# Nanobody substitutions at the surface of a thioredoxin domain

The target was a thioredoxin domain-containing protein from Ignavigranum ruoffiae.

Target sequence: MDIIILGPVSQACMKLEQAIVKTVVKLGIDAHIMHNMDESEQRKYEELEPPILLINNQVVCSGHVPDQTEIESLLQEHVE

Starting nanobody, numbered sequentially along its chain: QVQLVESGGGLVQAGGSLRLSCAASGRISDIDFVGWFRQAPGKEREFVAAIGWEYDLTYYADSVKGRFTISRDNAKNTVYLQMNSLKPEDTAVYYCAADGEDNLYSSDWSPDYWGQGTQVTVSS

In silico complex, binder last:
């Protein structure tokens, strides 16, 4: 499972990345987690507001930090 | 309450190195991230680097990537900023900063706790 947080160094992006790491550990998911700060990558999603969360190259949410329950659901939907 | 105390500032020649330390005390279990900001005279305070207290999540400003390294020693409740290849434009007061669990929305990292600052002066 590949997880990307796309956005700047902001409180929202940092909190999201930490919440993702915490949830991956809690659920025992084998995941690669990356915070991509590249503005050119963010421009590919210019109609979306950071943080932009991608799981296996699919945008699953943007513009807010999902709560713990929502993060668990998003990750579990992509577990094979 | 969290208290942050910086040390390790000083005067160094361009191309030199310094290591800043930030000792944290108090309710440390409430900290998510600890990091560094800096402020040069007449300029706005700017983000330098941050590290996760429980997880090894690191963040750097573009102006310091490849030159500065943030690390932590949880046994000492201390965060370090190793500054290499220093330039005169790195001259500033460096502040240790930390956030807690908090519902703030911001486009920037917005720490709740601040140290008193330590002066770093890089001469040419």
């Amino acid at each position: 499972m590949d997880i990307i947080i796309l956005g700047p160094v902001s409180q929202a992006c940092m909190k999201l990345e930490q919440a993702i790491v915490k949830t991956v550990v809690k659920l025992g998911i084998d995941a690669h987690i990356m915070h991509n700060m590249d503005e050119s990558e963010q421009r590919k999603y210019e109609e979306l507001e950071p943080p932009i969360l991608l799981i296996n190259n699919q945008v699953v949410c943007s513009g807010h930090v999902p709560d713990q329950t929502e993060i668990e659901s998003l990750l579990q939907e992509h577990v094979e | 309450q969290v208290q942050l105390v910086e040390s390790g500032g000083g005067l160094v020649q361009a191309g030199g190195s310094l290591r800043l330390s930030c000792a944290a005390s108090g309710r440390i279990s409430d900290i998510d991230f600890v990091g560094w900001f800096r402020q040069a005279p007449g300029k706005e305070r700017e983000f330098v680097a941050a590290i996760g207290w429980e997880y090894d999540l690191t963040y750097y400003a573009d102006s310091v990537k490849g030159r500065f390294t943030i690390s932590r020693d949880n046994a000492k409740n201390t965060v370090y900023l190793q500054m290499n290849s220093l330039k005169p434009e790195d001259t500033a007061v460096y502040y240790c900063a930390a956030d807690g669990e908090d519902n703030l929305y911001s486009s920037d990292w917005s720490p709740d706790y601040w140290g008193q600052g330590t002066q770093v002066t890089v001469s040419s």

Nothing was measured in the laboratory: structures and outcomes alike were computational predictions.

## CDR2 and the neighbouring loops

Trial 1 changed the binder's Tyr55 to Asn, Leu57 to Phe, Tyr59 to Phe and Leu104 to His. The modelled interface deteriorated sharply relative to the starting design, which remained the template, the best design so far. In the template, Tyr55 and Leu57 lay against the target helix around Gln18 and Val21, while Tyr59 packed against target Val9, Met14 and His35 and hydrogen-bonded to Glu17. Phe lacks the hydroxyl for that bond, but the variant could not be placed reliably, so the cause remained uncertain.

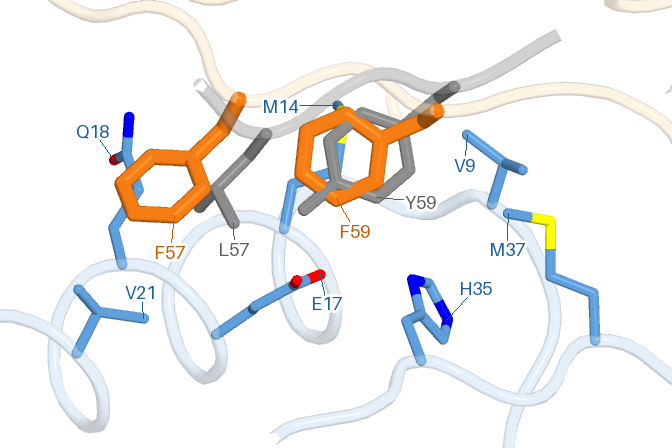
Tyr59 to Phe and Leu57 to Phe near target Met14, Glu17 and Val21, with old side chains gray, new ones orange and target residues blue. Dashes in these pictures mark polar contacts in a single prediction; only those that persist from model to model count as bonds in the text.

Trial 2 changed Tyr55 to Phe and Leu104 to Thr. Predicted affinity was about the same, and the template was kept. Phe55 held on to target Val21 and Lys22 but lost Gln18. Thr104 made a backbone hydrogen bond to target Gln11, and binder Tyr105 gained packing against target Lys15 and Val65. The hydroxyl at position 55 appeared dispensable.

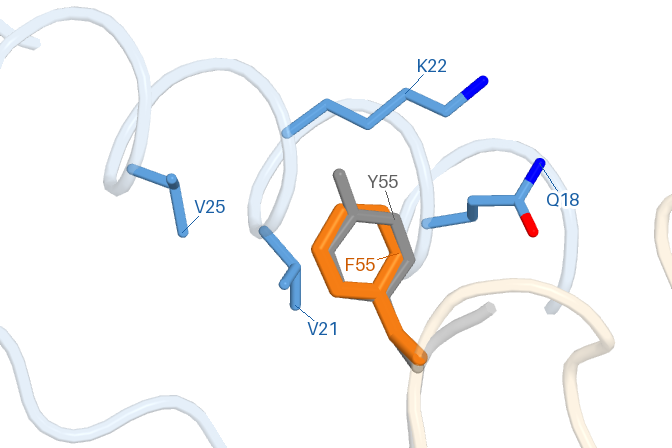
Tyr55 to Phe beside target Gln18, Val21, Lys22 and Val25.

Trial 3 combined Phe33 to Asp, Glu101 to Thr, Leu104 to Asn and Ser107 to Leu. The modelled interaction became much weaker, with no dependable pose. Phe33 had packed against target Met14 and Gln18, whereas the other three residues only grazed the target. Putting a charge beside the nonpolar methionine was a plausible cost, though it was not tested alone.

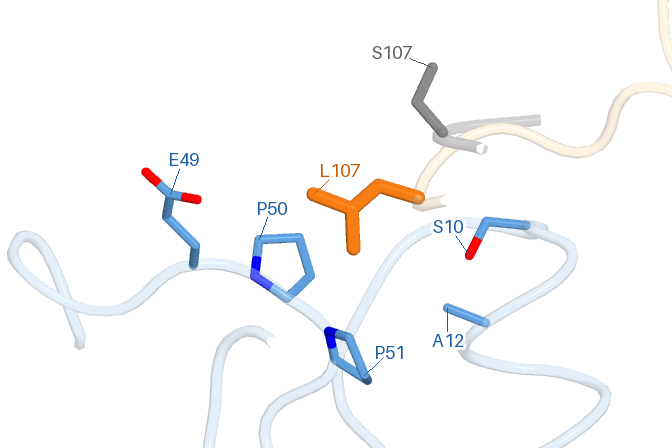
Ser107 to Leu with target Ser10, Ala12, Glu49, Pro50 and Pro51.

In trial 4, Ala50 to Val, Leu57 to Phe, Asp99 to Lys and Ser110 to Tyr gave far lower predicted affinity. Ala50 had lightly touched target Met14, and Asp99 and Ser110 had sat beside target Gln11, the serine forming a backbone hydrogen bond. Extra bulk or the reversed charge may have disturbed this fit, but the variant's placement was too uncertain to tell.

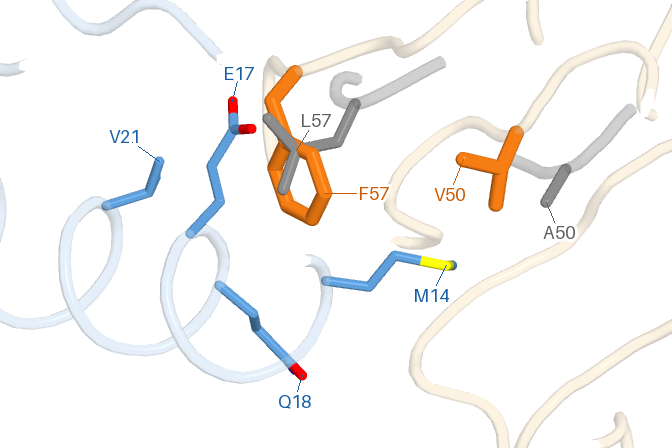
Leu57 to Phe and Ala50 to Val near target Met14, Glu17, Gln18 and Val21.

## The polar contacts of CDR1 and CDR2

Trial 5 changed Asp32 to His and Tyr59 to Met, and the modelled interface deteriorated greatly. Asp32 had formed a salt bridge with target Lys15 and a hydrogen bond to Gln18. No reliable pose emerged, but His carries no negative charge and Met cannot reproduce the tyrosine's bond to target Glu17, so two polar anchors were probably lost together.

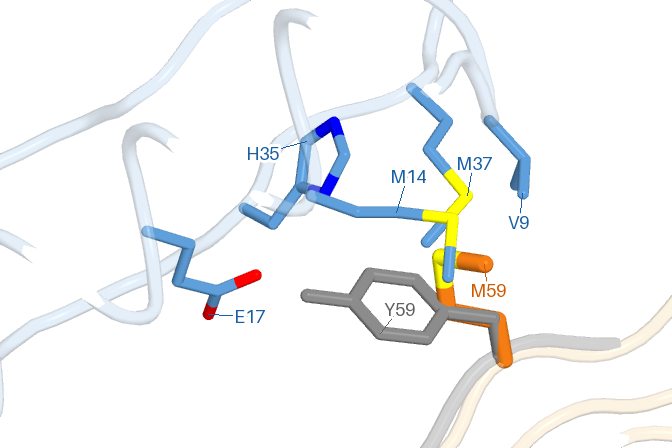
Tyr59 to Met, laid onto the template's pose, near target Val9, Met14, Glu17 and His35.

Trial 6 introduced Asp32 to Asn, Glu101 to Asp and Trp109 to Ile. Predicted affinity was lower, and the binder's position was unresolved. Asn keeps the size of Asp without its attraction to target Lys15, and Ile offers less surface than the indole that had covered target Gln11 and Met14. Either loss could have mattered.

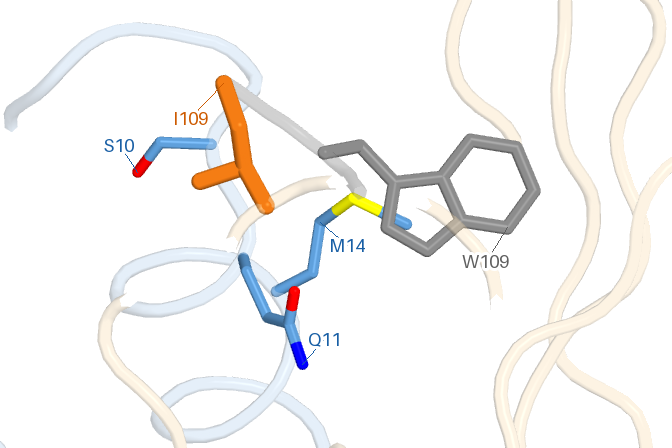
Trp109 to Ile, laid onto the template's pose, beside target Ser10, Gln11 and Met14.

With Asp32 to Glu, Phe33 to Tyr and Gly100 to Tyr, trial 7 left the modelled interaction essentially unchanged and was not carried forward. Glu32 preserved the salt bridge to target Lys15 and the hydrogen bond to Gln18. Tyr33 bonded to the backbone of target Met14, and Tyr100 retained the backbone bond to target Lys15. Together with trials 5 and 6, this suggested that charge mattered more than length at position 32.

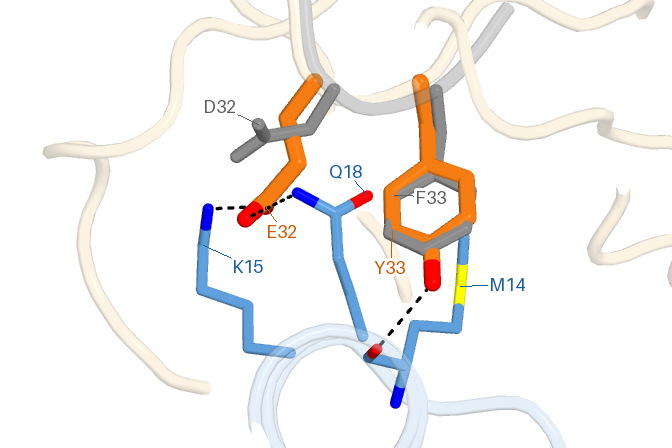
Phe33 to Tyr and Asp32 to Glu beside target Met14, Lys15 and Gln18.

Trial 8 changed Tyr59 to Arg and Ser106 to Arg. The modelled interaction got weaker, leaving no trustworthy pose. Although Arg59 could in principle pair with target Glu17, its flexible chain may have been a poor replacement for a ring against Val9, Met14 and His35. Arg106 also added bulk and charge where serine had skimmed target Ser10, Gln11 and Ala12.

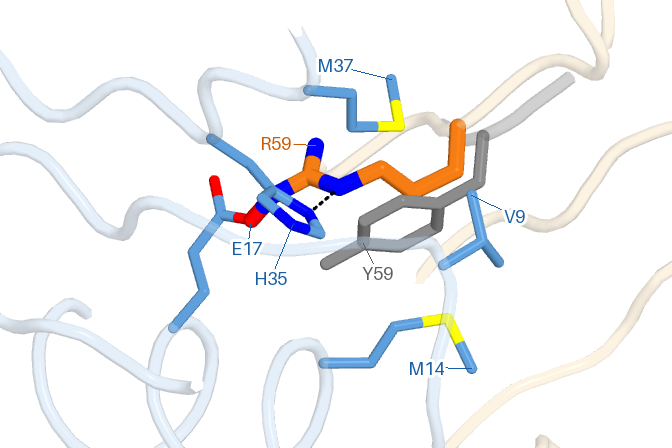
Tyr59 to Arg near target Val9, Met14, Glu17 and His35.

## CDR3 at target Gln11, and binder position 57

Trial 9 changed Ser106 to Thr and Asp108 to Gly. The modelled interface improved, and this variant became the template. Where Asp108 had only brushed the target, Gly108 formed a backbone-to-backbone hydrogen bond with target Gln11. Binder Leu104 also gained packing against target Gln11 and Ala12, while Thr106 made little contact. Glycine's flexibility may have let the loop settle closer, although the two substitutions were not separated.

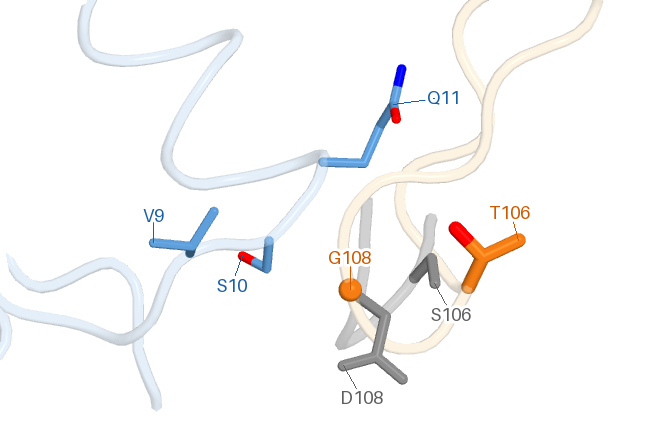
Asp108 to Gly and Ser106 to Thr beside target Val9, Ser10 and Gln11.

Trial 10 made the substitutions Leu57 to Arg, Thr106 to Tyr and Gly108 to Leu. Predicted affinity fell far below that of the new template, and the binder could not be positioned with confidence. Arg put a charge where leucine had packed against target Glu17, Gln18 and Val21. The two larger CDR3 side chains may also have obstructed the approach to target Gln11.

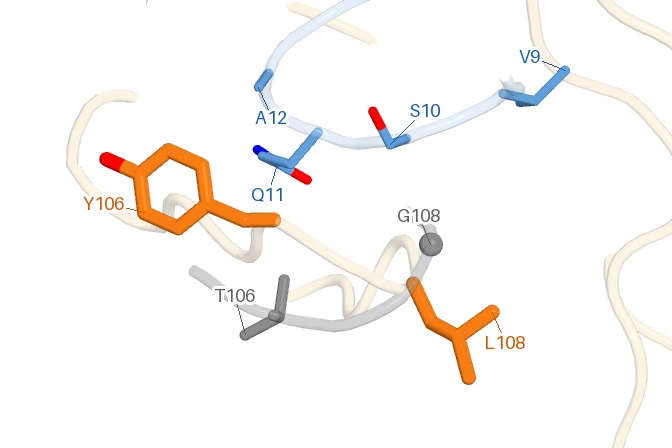
Thr106 to Tyr and Gly108 to Leu, laid onto the template's pose, near target Val9, Ser10, Gln11 and Ala12.

In trial 11, Asp32 to His and Leu57 to Tyr made the modelled interaction much weaker, again without a settled pose. The pair repeated two features of earlier setbacks: removal of the acid facing target Lys15, and an aromatic ring at position 57. Their separate costs could not be assigned.

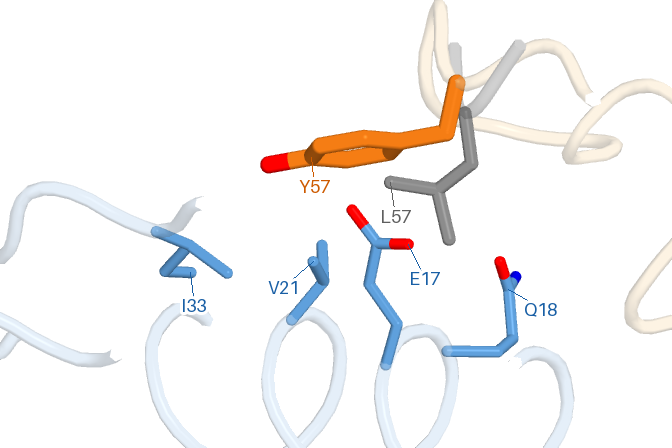
Leu57 to Tyr with target Glu17, Gln18, Val21 and Ile33.

## Along the target helix from Gln11 to Val25

Trial 12 combined Ile28 to Thr, Tyr55 to Phe, Tyr105 to Asp and Pro111 to Leu. Predicted affinity was higher, and all four entered the template. Phe55 packed against target Val21, Lys22 and now Val25. Asp105 made a backbone hydrogen bond to target Gln11 and Leu111 packed against it, both from positions that had lacked steady contact. Thr28 stayed out of the interface.

Elsewhere, binder Phe47 and Ala50 gained packing against target Met14, while several contacts with target Gln18 disappeared. Since Phe55 had brought no evident gain in trial 2, any benefit from it may have depended on the surrounding sequence.

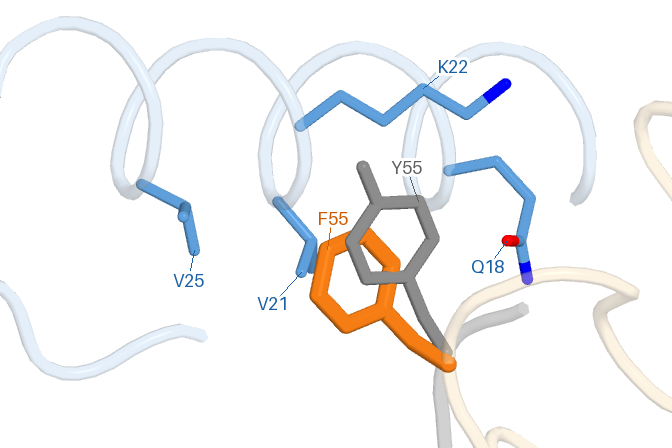
Tyr55 to Phe with target Gln18, Val21, Lys22 and Val25.

Trial 13 changed Phe55 to Ile and Asn103 to Gln, and the modelled interface deteriorated. Ile55 still met target Val21 and Lys22 but no longer Val25, suggesting that the ring's reach was useful. CDR3 loosened too: position 103 lost its light contacts, and Thr106 lost a backbone bond to target Ala12 and packing against Val65, both present in the current template.

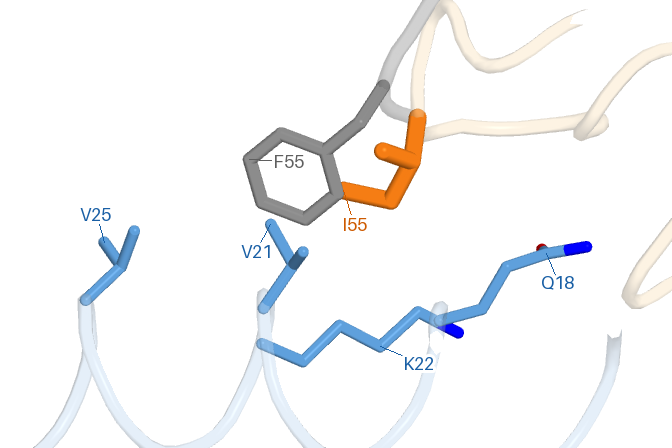
Phe55 to Ile beside target Gln18, Val21, Lys22 and Val25.

Ser110 to Thr and Leu111 to Phe, in trial 14, lowered predicted affinity. Both positions kept their contacts with target Gln11, Thr110 added a hydrogen bond to it, and binder Leu57 regained packing against target Gln18. The contacts did not explain the decline.

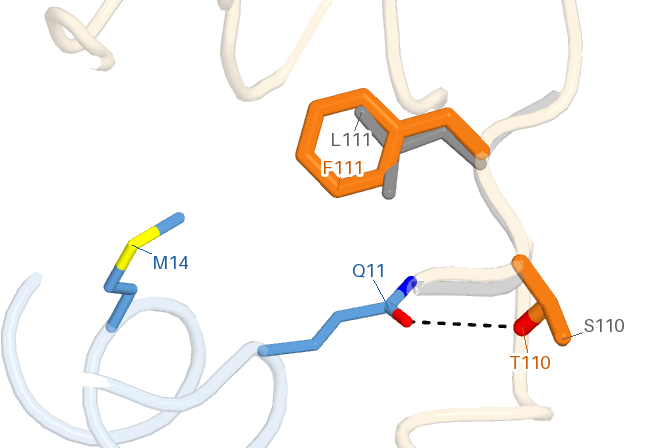
Ser110 to Thr and Leu111 to Phe near target Gln11 and Met14.

Trial 15 changed Ser29 to Asp, Phe55 to Tyr and Gly100 to Ser. The modelled interaction got weaker. Asp29 made no steady contact, positions 55 and 100 kept their partners, and binder Ser107 even gained a backbone bond to target Gln11. Again the contacts offered no clear cause, and the restored hydroxyl could not be singled out.

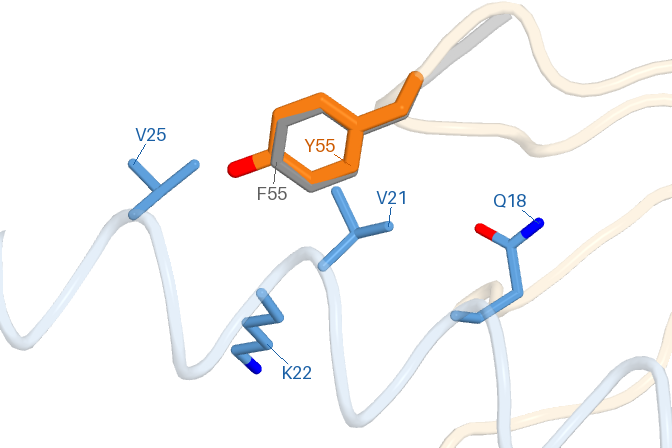
Phe55 to Tyr beside target Gln18, Val21, Lys22 and Val25.

Trial 16 introduced Leu57 to Ile, Gly100 to Asp and Ser107 to Val. The modelled interface improved, and all three were retained. In the template, Leu57 had packed only against target Glu17, whereas Ile57 also reached Met14, Gln18 and Val21. Asp100 kept the backbone bond to target Lys15, and Val107 remained peripheral.

Binder Asp32 and Tyr59 gained hydrogen bonds to target Gln18 and Cys13, respectively, while binder Phe47, Tyr59 and Thr106 each lost a contact. Isoleucine's branching may have fitted the helix more closely, but no variant isolated it.

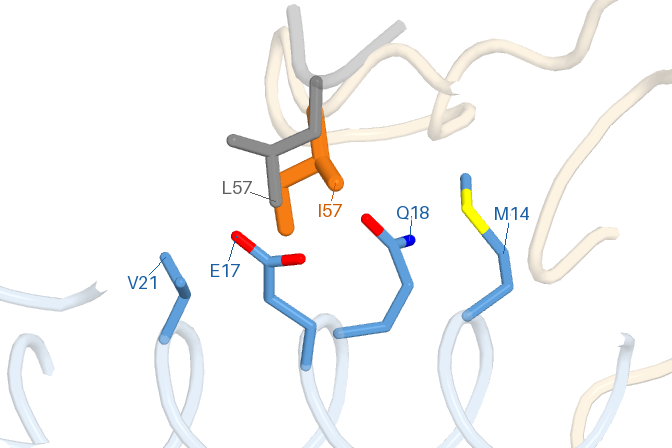
Leu57 to Ile beside target Met14, Glu17, Gln18 and Val21.

## The whole interface

The trial 16 design was the best overall. It carried the substitutions from trials 9, 12 and 16, and had a confidently modelled interface and far higher predicted affinity than the start.

Final sequence: QVQLVESGGGLVQAGGSLRLSCAASGRTSDIDFVGWFRQAPGKEREFVAAIGWEFDITYYADSVKGRFTISRDNAKNTVYLQMNSLKPEDTAVYYCAADDEDNLDTVGWSLDYWGQGTQVTVSS

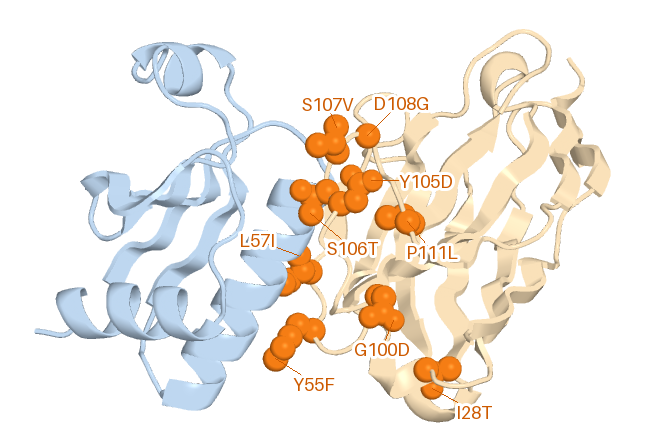
The final complex, with the target pale blue, the binder pale orange and side chains that differ from the start as orange spheres.

Along the target helix from Met14 to Val25, the predictions favored closely fitted nonpolar side chains on the binder: rings at positions 33 and 55, a small Ala50 and an aliphatic Ile57. Tyr59 supplied both a ring for packing and a hydroxyl for hydrogen bonding near target Glu17. They also favored an acid at position 32 facing target Lys15, joined in the final model by salt bridges from Asp99 to target Lys15 and from Glu101 to target Lys22. Around target Gln11, the preferred CDR3 combined backbone hydrogen bonds with a flexible Gly108 and packing from Thr106, Trp109 and Leu111.

The predictions disfavored designs that removed the negative charge at 32, replaced Tyr59, put a charge at 33, placed a ring or arginine at 57, lost the ring at 55 or 109, or added large side chains at 106 and 108. Because every trial combined substitutions, these preferences were inferred from groups of changes, with the most consistent evidence at positions 32, 57 and 59.